User: What surface does this minibinder cover on TtuA, an HTH-type transcriptional regulator from Hyphomicrobiales?

Target: MSTFRRNIPSLSALVTLESAARHLSFTEAARELNVTQPAVSRQIRDLEKSLGFPLFVRRHRALDLTPKGRQMATTLTQSIEHIVSTWQDIQGNTTPTQLHVSAYVAFSNLWLAPRLPLFRVENPELSVFVDTQDHDPDLRRTDFDLALRFGAGQWPDGKATFLFRDEIVPVCSPAYLEDLPRLTQADDLKRHRIIDYSRGGRAWQGWDDWTQFSFGSVAEVRVDTYYSYYMDAVTAAVEGQGVVLGWKAIIEKYLASGALVPISEAVMTSASAHYIVTPRGRRDTEVVTRFSAWIMEACSRYQVDR

Starting binder: MSYKDMSPENKQKLEDLLERIYADFERAYRQMKAEDGDDEDAAATDRFYRFMMALLAALRRALMNS

Predicted structure:
């Protein structure tokens, strides 16, 4: 028998790892799994020995995950959820208990999170998992039930349902703005600290697009601060660090509160749009259909004026 | 219940499950590999990958029950 086969962990040890990681507590994992805490501790220790690296570390009277421990635990949670969901489908149970959503960081934090409680009131039995990243994960290779994406509406990995085109306008905090000029001509940009952000491989528009729209030509913009995530760029603007392009739907809560204000009358409609993208080649579950309908209704106010 | 006795629809559901789990493991491997700082980190990431692929193979055998 090969050494490799003797080192394959039991499925029980993996379930124990997932539970302990989710609770960050061997005691709580033991309670959840109806076993003793020493049994949990032993299974984790044996698993770490088999892997050859630690999964947990103690920090200030707390249990925490190592970076590899976190990645492994997250992956196991997703895989166990897939197994449970598939088993329920095979048994004819069509009411999943979990919904996995992929979204961009800023859209998730600023738009979806404030609204998600309304969906949960109508669907209290669901656990909604929102994974955020500023790239488009391949839906054929992931456990997402749907993704909220921005683009032209065509993705090989999914079927896209249109939501709305966004609007883009330069914004800043009122405290930053004070006596500074609004943006009515290209030279006004020289009077401002300009915040920019990474557009990755996405179809997002930037300062070159907005200056072309507003001034009739692409202005060279001297960027004072650059962030790899739009969420960080928005936060910097809220803190008074300068002017950022505001995607009005995404930053709606800051516009409503007055934490950010437009500094131009030139509002550009986005060339691309926001979409719901469901995995190609899979049927939508009842939960996916309900969530999609809820998102579409929440977005209906962004439609062209009727 | 064995794999051979399942309906074509249920057989497809199990194949889709295995493909989704495979995709999860591949994503985790790429993310860990991107975060590796030295040769020992890279070796640990490779042990993780081999371990998870062995688990997937064991899961496939258990589901096929053949």
């Amino acid at each position: 028998m090969s050494t490799f086969r003797r080192n394959i962990p039991s499925l029980s040890a993996l379930v124990t790892l997932e539970s302990a990681a989710r609770h960050l507590s061997f005691t709580e994992a033991a309670r959840e799994l109806n076993v003793t805490q020493p049994a949990v501790s032993r299974q984790i220790r044996d698993l770490e020995k088999s892997l050859g690296f630690p999964l947990f570390v103690r920090r200030h009277r707390a249990l925490d995950l190592t970076p590899k421990g976190r990645q492994m635990a997250t992956t196991l949670t997703q895989s166990i959820e897939h197994i449970v969901s598939t088993w329920q489908d095979i048994q004819g149970n069509t009411t999943p208990t979990q919904l996995h959503v992929s979204a961009y960081v800023a859209f998730s934090n600023l738009w979806l999170a404030p609204r998600l409680p309304l969906f949960r009131v109508e669907n209290p039995e669901l656990s909604v998992f929102v994974d955020t990243q500023d790239h488009d994960p391949d839906l054929r290779r992931t456990d997402f039930d749907l993704a909220l994406r921005f683009g032209a509406g065509q993705w090989p990995d999914g079927k896209a349902t249109f939501l709305f085109r966004d609007e883009i306008v330069p914004v800043c905090s009122p405290a930053y703005l004070e006596d500074l000029p609004r943006l009515t001509q290209a030279d006004d940009l020289k009077r401002h600290r300009i915040i920019d952000y990474s557009r990755g491989g996405r179809a997002w528009q930037g300062w070159d697009d907005w200056t072309q729209f507003s001034f009739g030509s692409v202005a060279e913009v001297r960027v004072d601060t650059y962030y790899s995530y739009y969420m960080d760029a928005v936060t910097a603007a809220v803190e008074g660090q300068g002017v950022v392009l505001g995607w009005k739907a995404i930053i709606e809560k800051y516009l409503a509160s007055g934490a950010l204000v437009p500094i131009s009358e030139a509002v550009m409609t986005s060339a691309s749009a926001h979409y719901i993208v469901t995995p190609r080649g899979r049927r939508d579950t009842e939960v996916v259909t309900r969530f999609s309908a809820w998102i579409m209704e929440a977005c209906s106010r962004y439609q062209v004026d009727r | 219940m064995s794999y051979k006795d399942m309906s074509p629809e249920n057989k497809q559901k199990l194949e889709d499950l295995l493909e989704r789990i495979y995709a999860d493991f591949e994503r985790a491997y790429r993310q860990m590999k991107a975060e590796d700082g030295d040769d020992e980190d890279a070796a640990a990431t490779d042990r993780f990958y081999r371990f998870m692929m062995a688990l997937l193979a064991a899961l496939r055998r258990a589901l096929m029950n053949s």

Reply: A largely helical surface. Binder helix 1 follows the target from Lys68 to Ile90, while helix 2 meets a greasy patch including target Leu14, Leu51, Phe53 and Met72. All structures and outcomes here are computed, not measured.

User: How does Leu59Met rank against the starting design?

Reply: Below it, by prediction. Leu59, in binder helix 2, only grazes target Ile83, and with methionine the binder has no reliable placement. So faint a contact doesn't explain the drop.

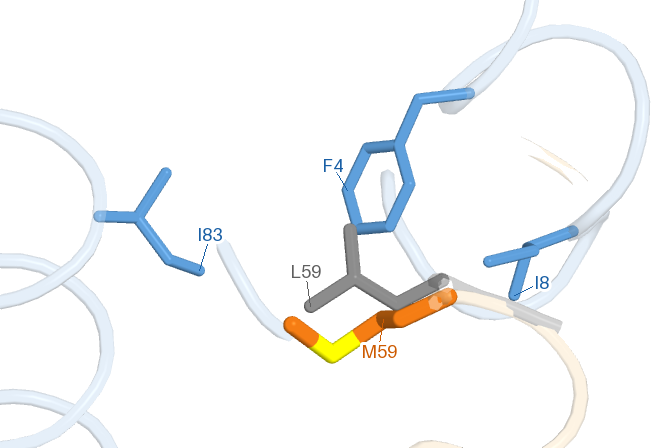
Leu59Met near target Phe4, Ile8 and Ile83, with the old side chain gray, the new one orange and target residues blue. Throughout, dashed lines are the polar contacts of just the one model drawn; a bond that most other predictions lack is treated as absent in the text.

User: Could Leu17His + Arg20Gln + Arg61Tyr tighten the hold?

Reply: No, the predicted hold is looser, and the pose uncertain. In helix 1, Leu17 rests against target His82, Ile83 and Thr86, and Arg20 against His82; Arg61 has no steady partner. Polar histidine may suit that partly greasy site poorly, but no edit is isolated.

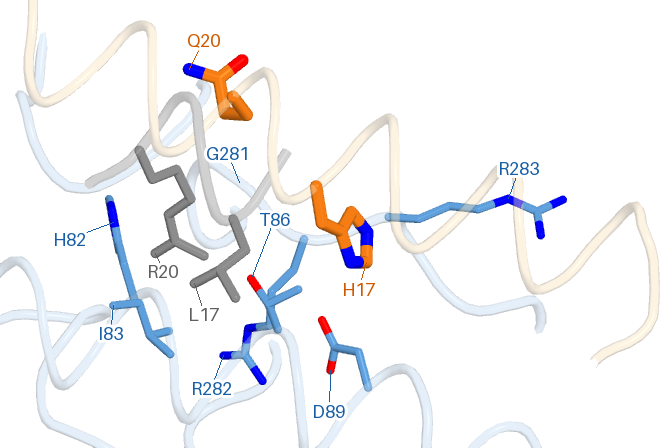
Leu17His and Arg20Gln near target His82, Ile83 and Thr86.

User: I only have budget for improvements. Does Lys13Tyr qualify?

Reply: It doesn't; predicted binding goes down. Binder Lys13 lies against target Asp89, and with tyrosine no dependable complex emerges. Losing a positive charge beside that acid may matter.

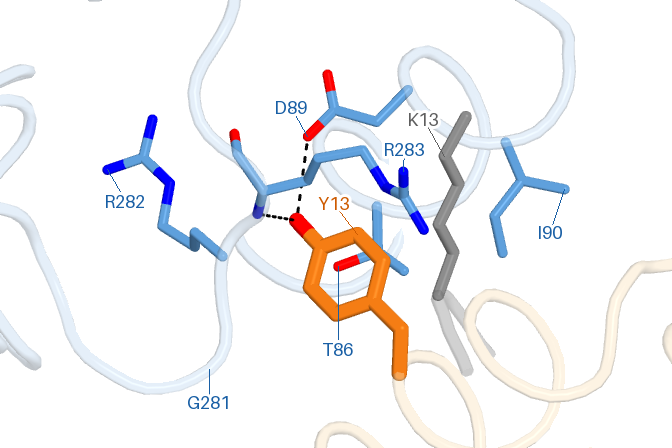
Lys13Tyr near target Thr86, Asp89 and Ile90.

User: Does binding rise after Ile21Asn + Arg27Trp + Met32Glu?

Reply: No, it is predicted to fall, with the docking unresolved. Originally Ile21 meets target Ser79 and Ile83, Met32 meets Lys68 and Gln71, and Arg27 skims Gln78. Making two nonpolar contact residues polar is a plausible cost.

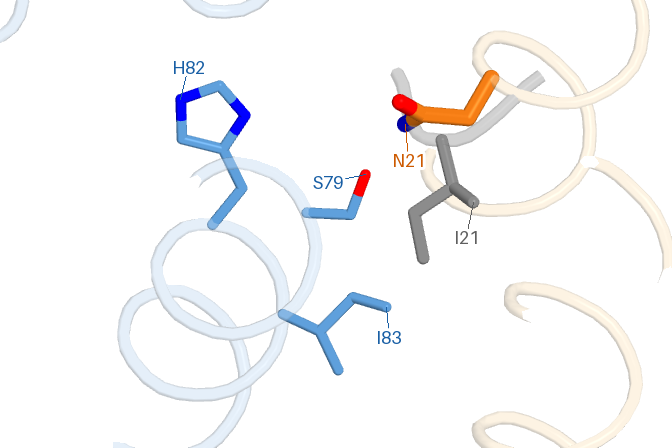
Ile21Asn near target Ser79, His82 and Ile83.

User: Where does Asn10Tyr + Arg50Lys rank?

Reply: Lower, in the predictions. Binder Asn10 touches target Ile90, while Arg50 makes no lasting contact. Tyrosine may be too bulky there, but the variant offers no trustworthy pose to check.

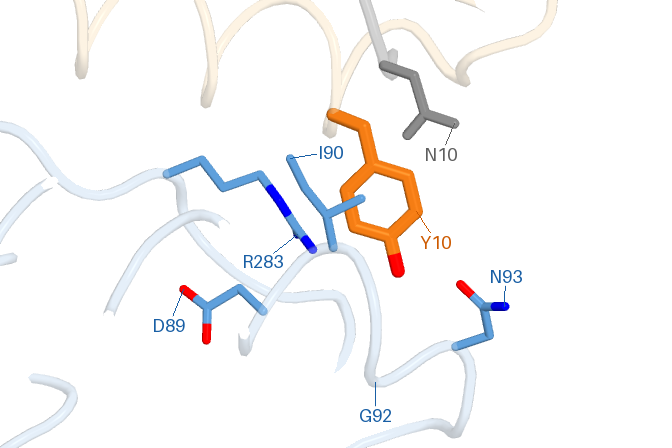
Asn10Tyr near target Asp89, Ile90 and Asn93.

User: Could Lys13Leu + Ala23Asp + Arg27Ile give a tighter hold?

Reply: No, the modelled hold stays similar. Position 13 leaves target Asp89 for Arg282 and Arg283, Ile27 trades Gln78 for Arg141, and the new Asp23 forms a salt bridge with Arg140. These partners suggest a shifted pose with no net gain. The starting design remains the working design.

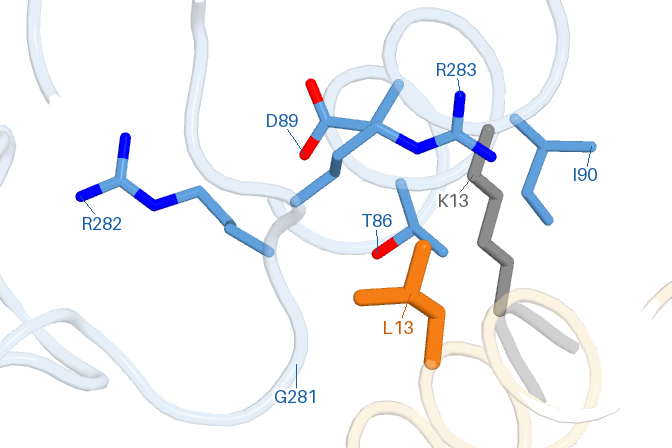
Lys13Leu near target Asp89, Arg282 and Arg283.

User: Is Ala44Glu worth my budget?

Reply: It is; predicted binding goes up sharply, making this the working design. Position 44, in helix 2, touches target Phe53 and Lys68 both before and after, so contacts alone don't explain the gain. Glutamate's negative charge probably complements the lysine.

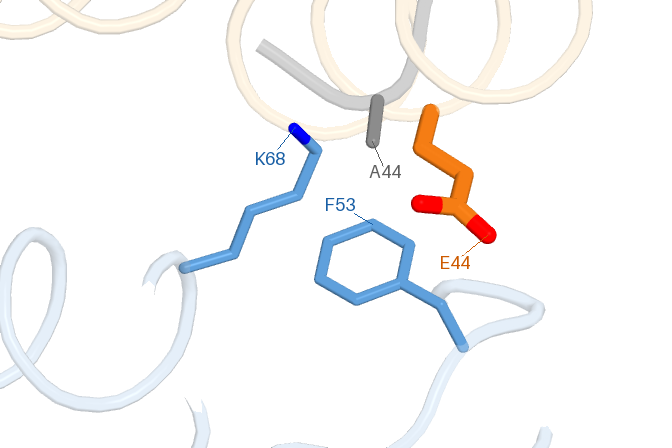
Ala44Glu beside target Phe53 and Lys68.

User: Does binding rise after Arg27Glu + Arg47Glu + Phe51Glu?

Reply: No, it falls steeply in the predictions, and the binder finds no settled position. The edits remove Arg27's light touch on target Gln78, Arg47's hydrogen bond to the Leu51 backbone, and Phe51's contacts with Pro9, Leu47, Leu51 and Met72. A charge in that greasy patch is probably costly.

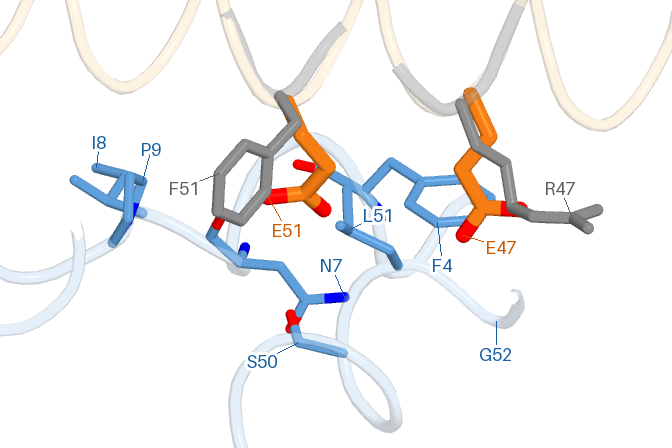
Phe51Glu and Arg47Glu near target Pro9, Ser50 and Leu51, with the variant laid onto the earlier pose.

User: How does Gln12Arg + Arg20Tyr rank against the working design?

Reply: Far below it, as computed. Binder Arg20 hydrogen-bonds to target His82 and touches Gly281, whereas tyrosine just brushes His82. Position 12 loses contact with target Arg283, as does binder Asp16, whose salt bridge breaks. Repulsion between the new Arg12 and Arg283 may contribute.

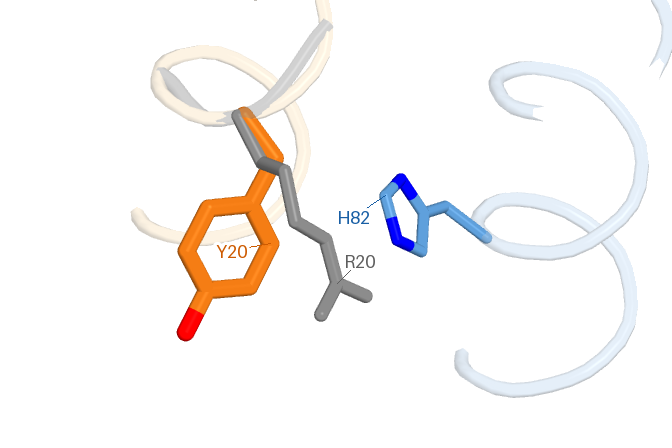
Arg20Tyr beside target His82, with the old binder laid onto the new pose.

User: Could Ala28Gly + Arg47Phe + Leu59Phe strengthen the grip?

Reply: No, the expected grip is much looser, with no clear pose. Glycine removes the methyl group facing target Gln71 and Thr75 and can destabilize a helix. Phe47's side chain cannot hydrogen-bond to target Leu51 as arginine does, and Phe59 adds bulk near Ile83. Any could contribute.

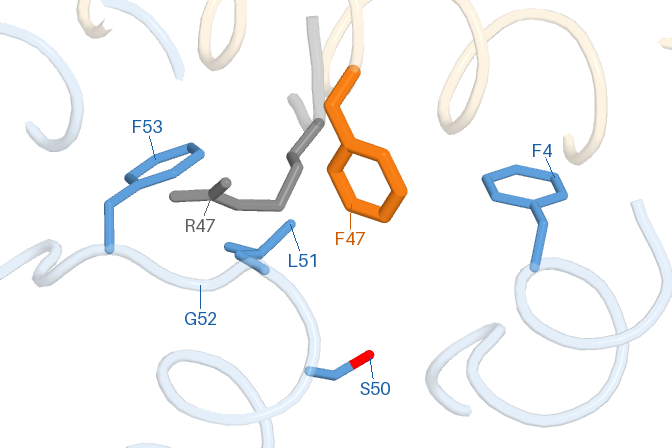
Arg47Phe near target Ser50, Leu51 and Phe53.

User: Does Ala62Ile make the cut?

Reply: It doesn't; predicted binding is flat. Late in helix 2, alanine has no steady partner and isoleucine only just reaches target Leu11, while binder Asp16 loses its bridge to Arg283. The position seems peripheral.

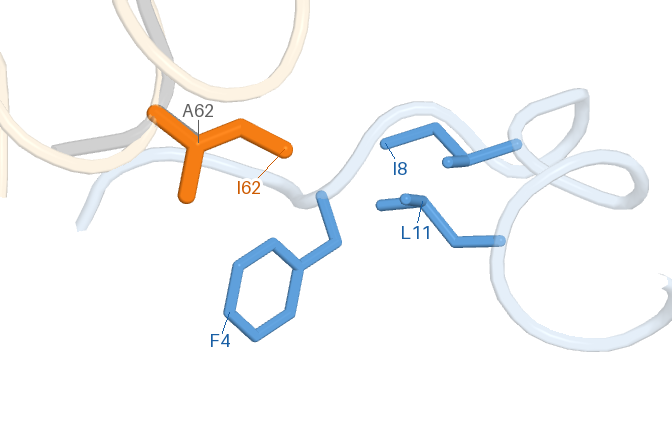
Ala62Ile near target Phe4, Ile8 and Leu11, with the old binder laid onto the new pose.

User: Does binding rise after Met52Phe + Ala58Gly?

Reply: No, modelled binding falls. Position 52 switches from target Leu76 to Leu14, and position 58 loses its slight contact with Ile8. Binder Glu44 gains a salt bridge to Lys68, but Thr45 loses its hydrogen bond there, Phe51 leaves Met72, and Asp16 leaves Arg283. The rigid ring or the glycine may unsettle helix 2.

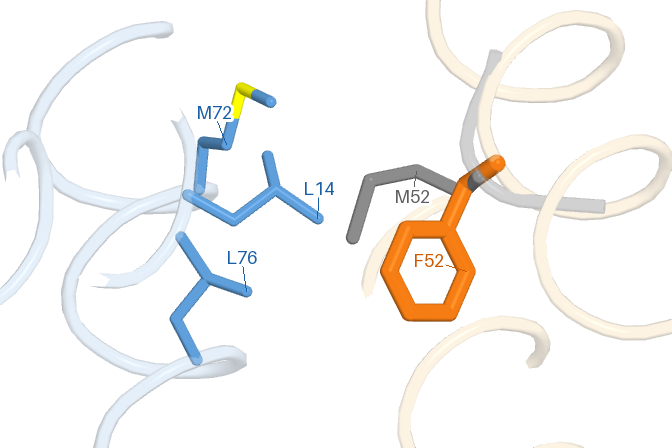
Met52Phe among target Leu14, Met72 and Leu76.

User: Where does Glu44Gln + Phe51Leu stand?

Reply: Far below the working design, by prediction. Gln44 still touches target Phe53 and Lys68 but lacks the charge. Leucine keeps target Pro9 and Leu51 while losing Leu47 and Met72, and binder Asp16's salt bridge disappears. The lost charge is a plausible cause, though not isolated.

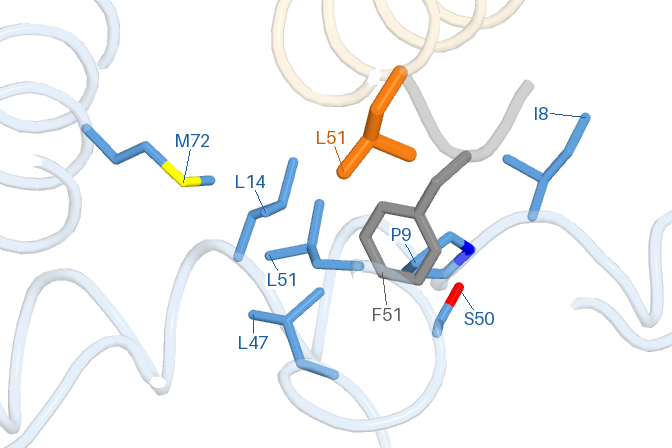
Phe51Leu near target Pro9, Leu47, Leu51 and Met72.

User: Could Ile21Gln + Ala28Tyr hold the target more tightly?

Reply: No, the computed hold is far looser, and the placement unreliable. Glutamine puts a polar group where isoleucine meets target Ser79 and Ile83, and tyrosine may crowd Gln71 and Thr75, where alanine fits.

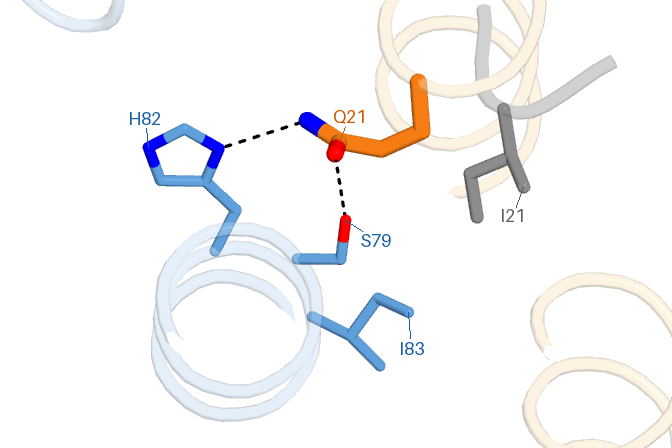
Ile21Gln near target Ser79, His82 and Ile83.

User: Does Glu44Lys earn a place in my budget?

Reply: It doesn't; predicted binding drops heavily. Glutamate sits against target Phe53 and Lys68, while lysine yields no convincing pose. Like charges probably repel, which fits glutamate also outperforming neutral alanine.

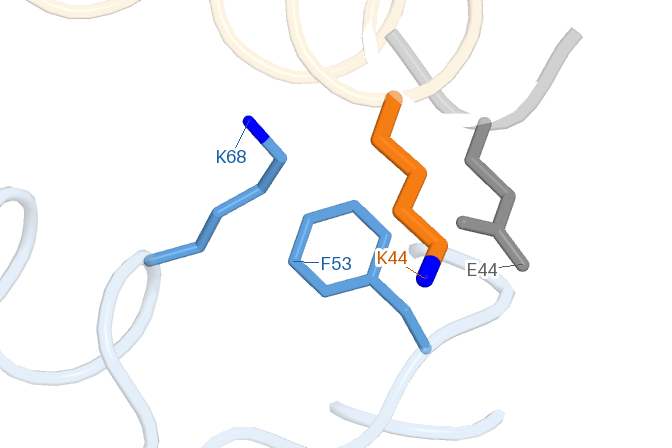
Glu44Lys beside target Phe53 and Lys68.

User: Does binding rise after Phe48Trp + Leu55Phe + Leu56Tyr?

Reply: Yes, it is predicted to rise, and all three edits join the working design. Trp48 keeps target Phe53 and Met72, adds Gln71, and hydrogen-bonds to the Lys68 backbone, which phenylalanine's ring cannot do. Phe55 keeps target Leu14 and trades Pro9 for Leu11 and Leu76. Position 56 has no steady contact either way.

Binder Met52 and Leu59 also settle against Thr75 and Ile83, respectively, though Asp16, Ala28 and Gln31 lose contacts. The larger rings probably fill the greasy patch better, but no single edit can be credited.

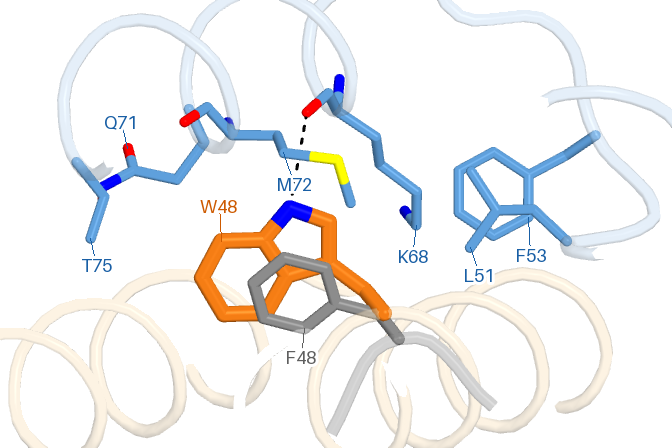
Phe48Trp among target Phe53, Lys68, Gln71 and Met72.

User: How does Asp24Arg + Phe51Ala rank?

Reply: Above the working design in predicted binding, so both edits are kept. Asp24 makes only glancing contacts by now, whereas the longer arginine lies along target Thr75 and Gln78 and hydrogen-bonds to Ser79 and His82. Position 51 gives up target Asn7, Pro9 and Ser50 and only skims Leu14, Leu51 and Met72, while binder Asp36 loses its bridge to Lys68. Arginine may outweigh those losses, or alanine may make room for the neighbouring rings.

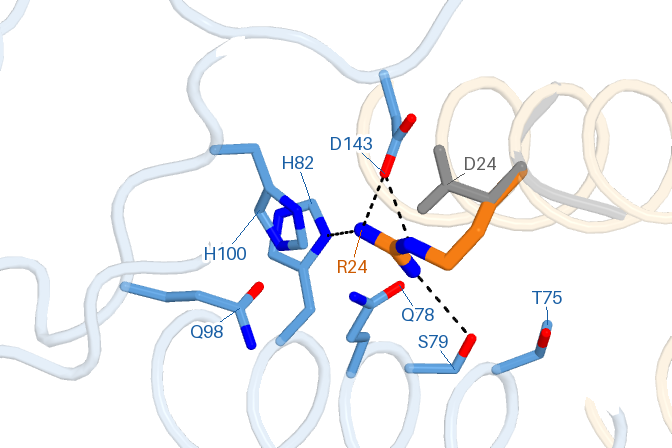
Asp24Arg near target Thr75, Gln78, Ser79 and His82, with the old binder laid onto the new pose.

User: Which design is best overall?

Reply: The one carrying Asp24Arg + Ala44Glu + Phe48Trp + Phe51Ala + Leu55Phe + Leu56Tyr. Its predicted binding is far better than the start's, with a confidently modelled interface.

Final binder: MSYKDMSPENKQKLEDLLERIYARFERAYRQMKAEDGDDEDAAETDRWYRAMMAFYAALRRALMNS

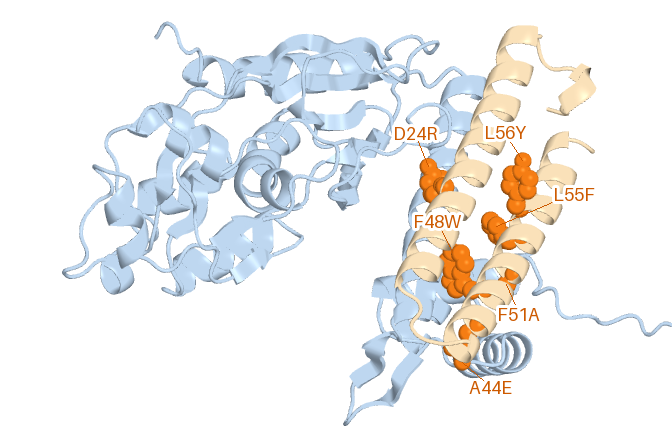
The final complex, with the target pale blue, the binder pale orange and side chains that differ from the start as orange spheres.

User: What does this target want from a binder?

Reply: The predictions most clearly favor an acid at binder position 44, which in the final design forms a salt bridge with target Lys68. Elsewhere on helix 2, they favor Trp48, Met52, Phe55 and Leu59 covering the nonpolar surface of target Leu11, Leu14, Phe53, Met72, Leu76 and Ile83, with Arg47 bonding to the Leu51 backbone. Position 51 can be small in that setting.

On helix 1, they favor nonpolar Leu17 and Ile21 against target Ile83, a small Ala28, Arg20 beside His82, Arg24 reaching Ser79 and His82, and Lys13 pairing with Asp89.

They argue against lysine at 44, tyrosine at 13 and methionine at 59. Less certainly, since those edits come in groups, they disfavor polar residues at 17 and 21, an acid at 51 and glycine within the helices.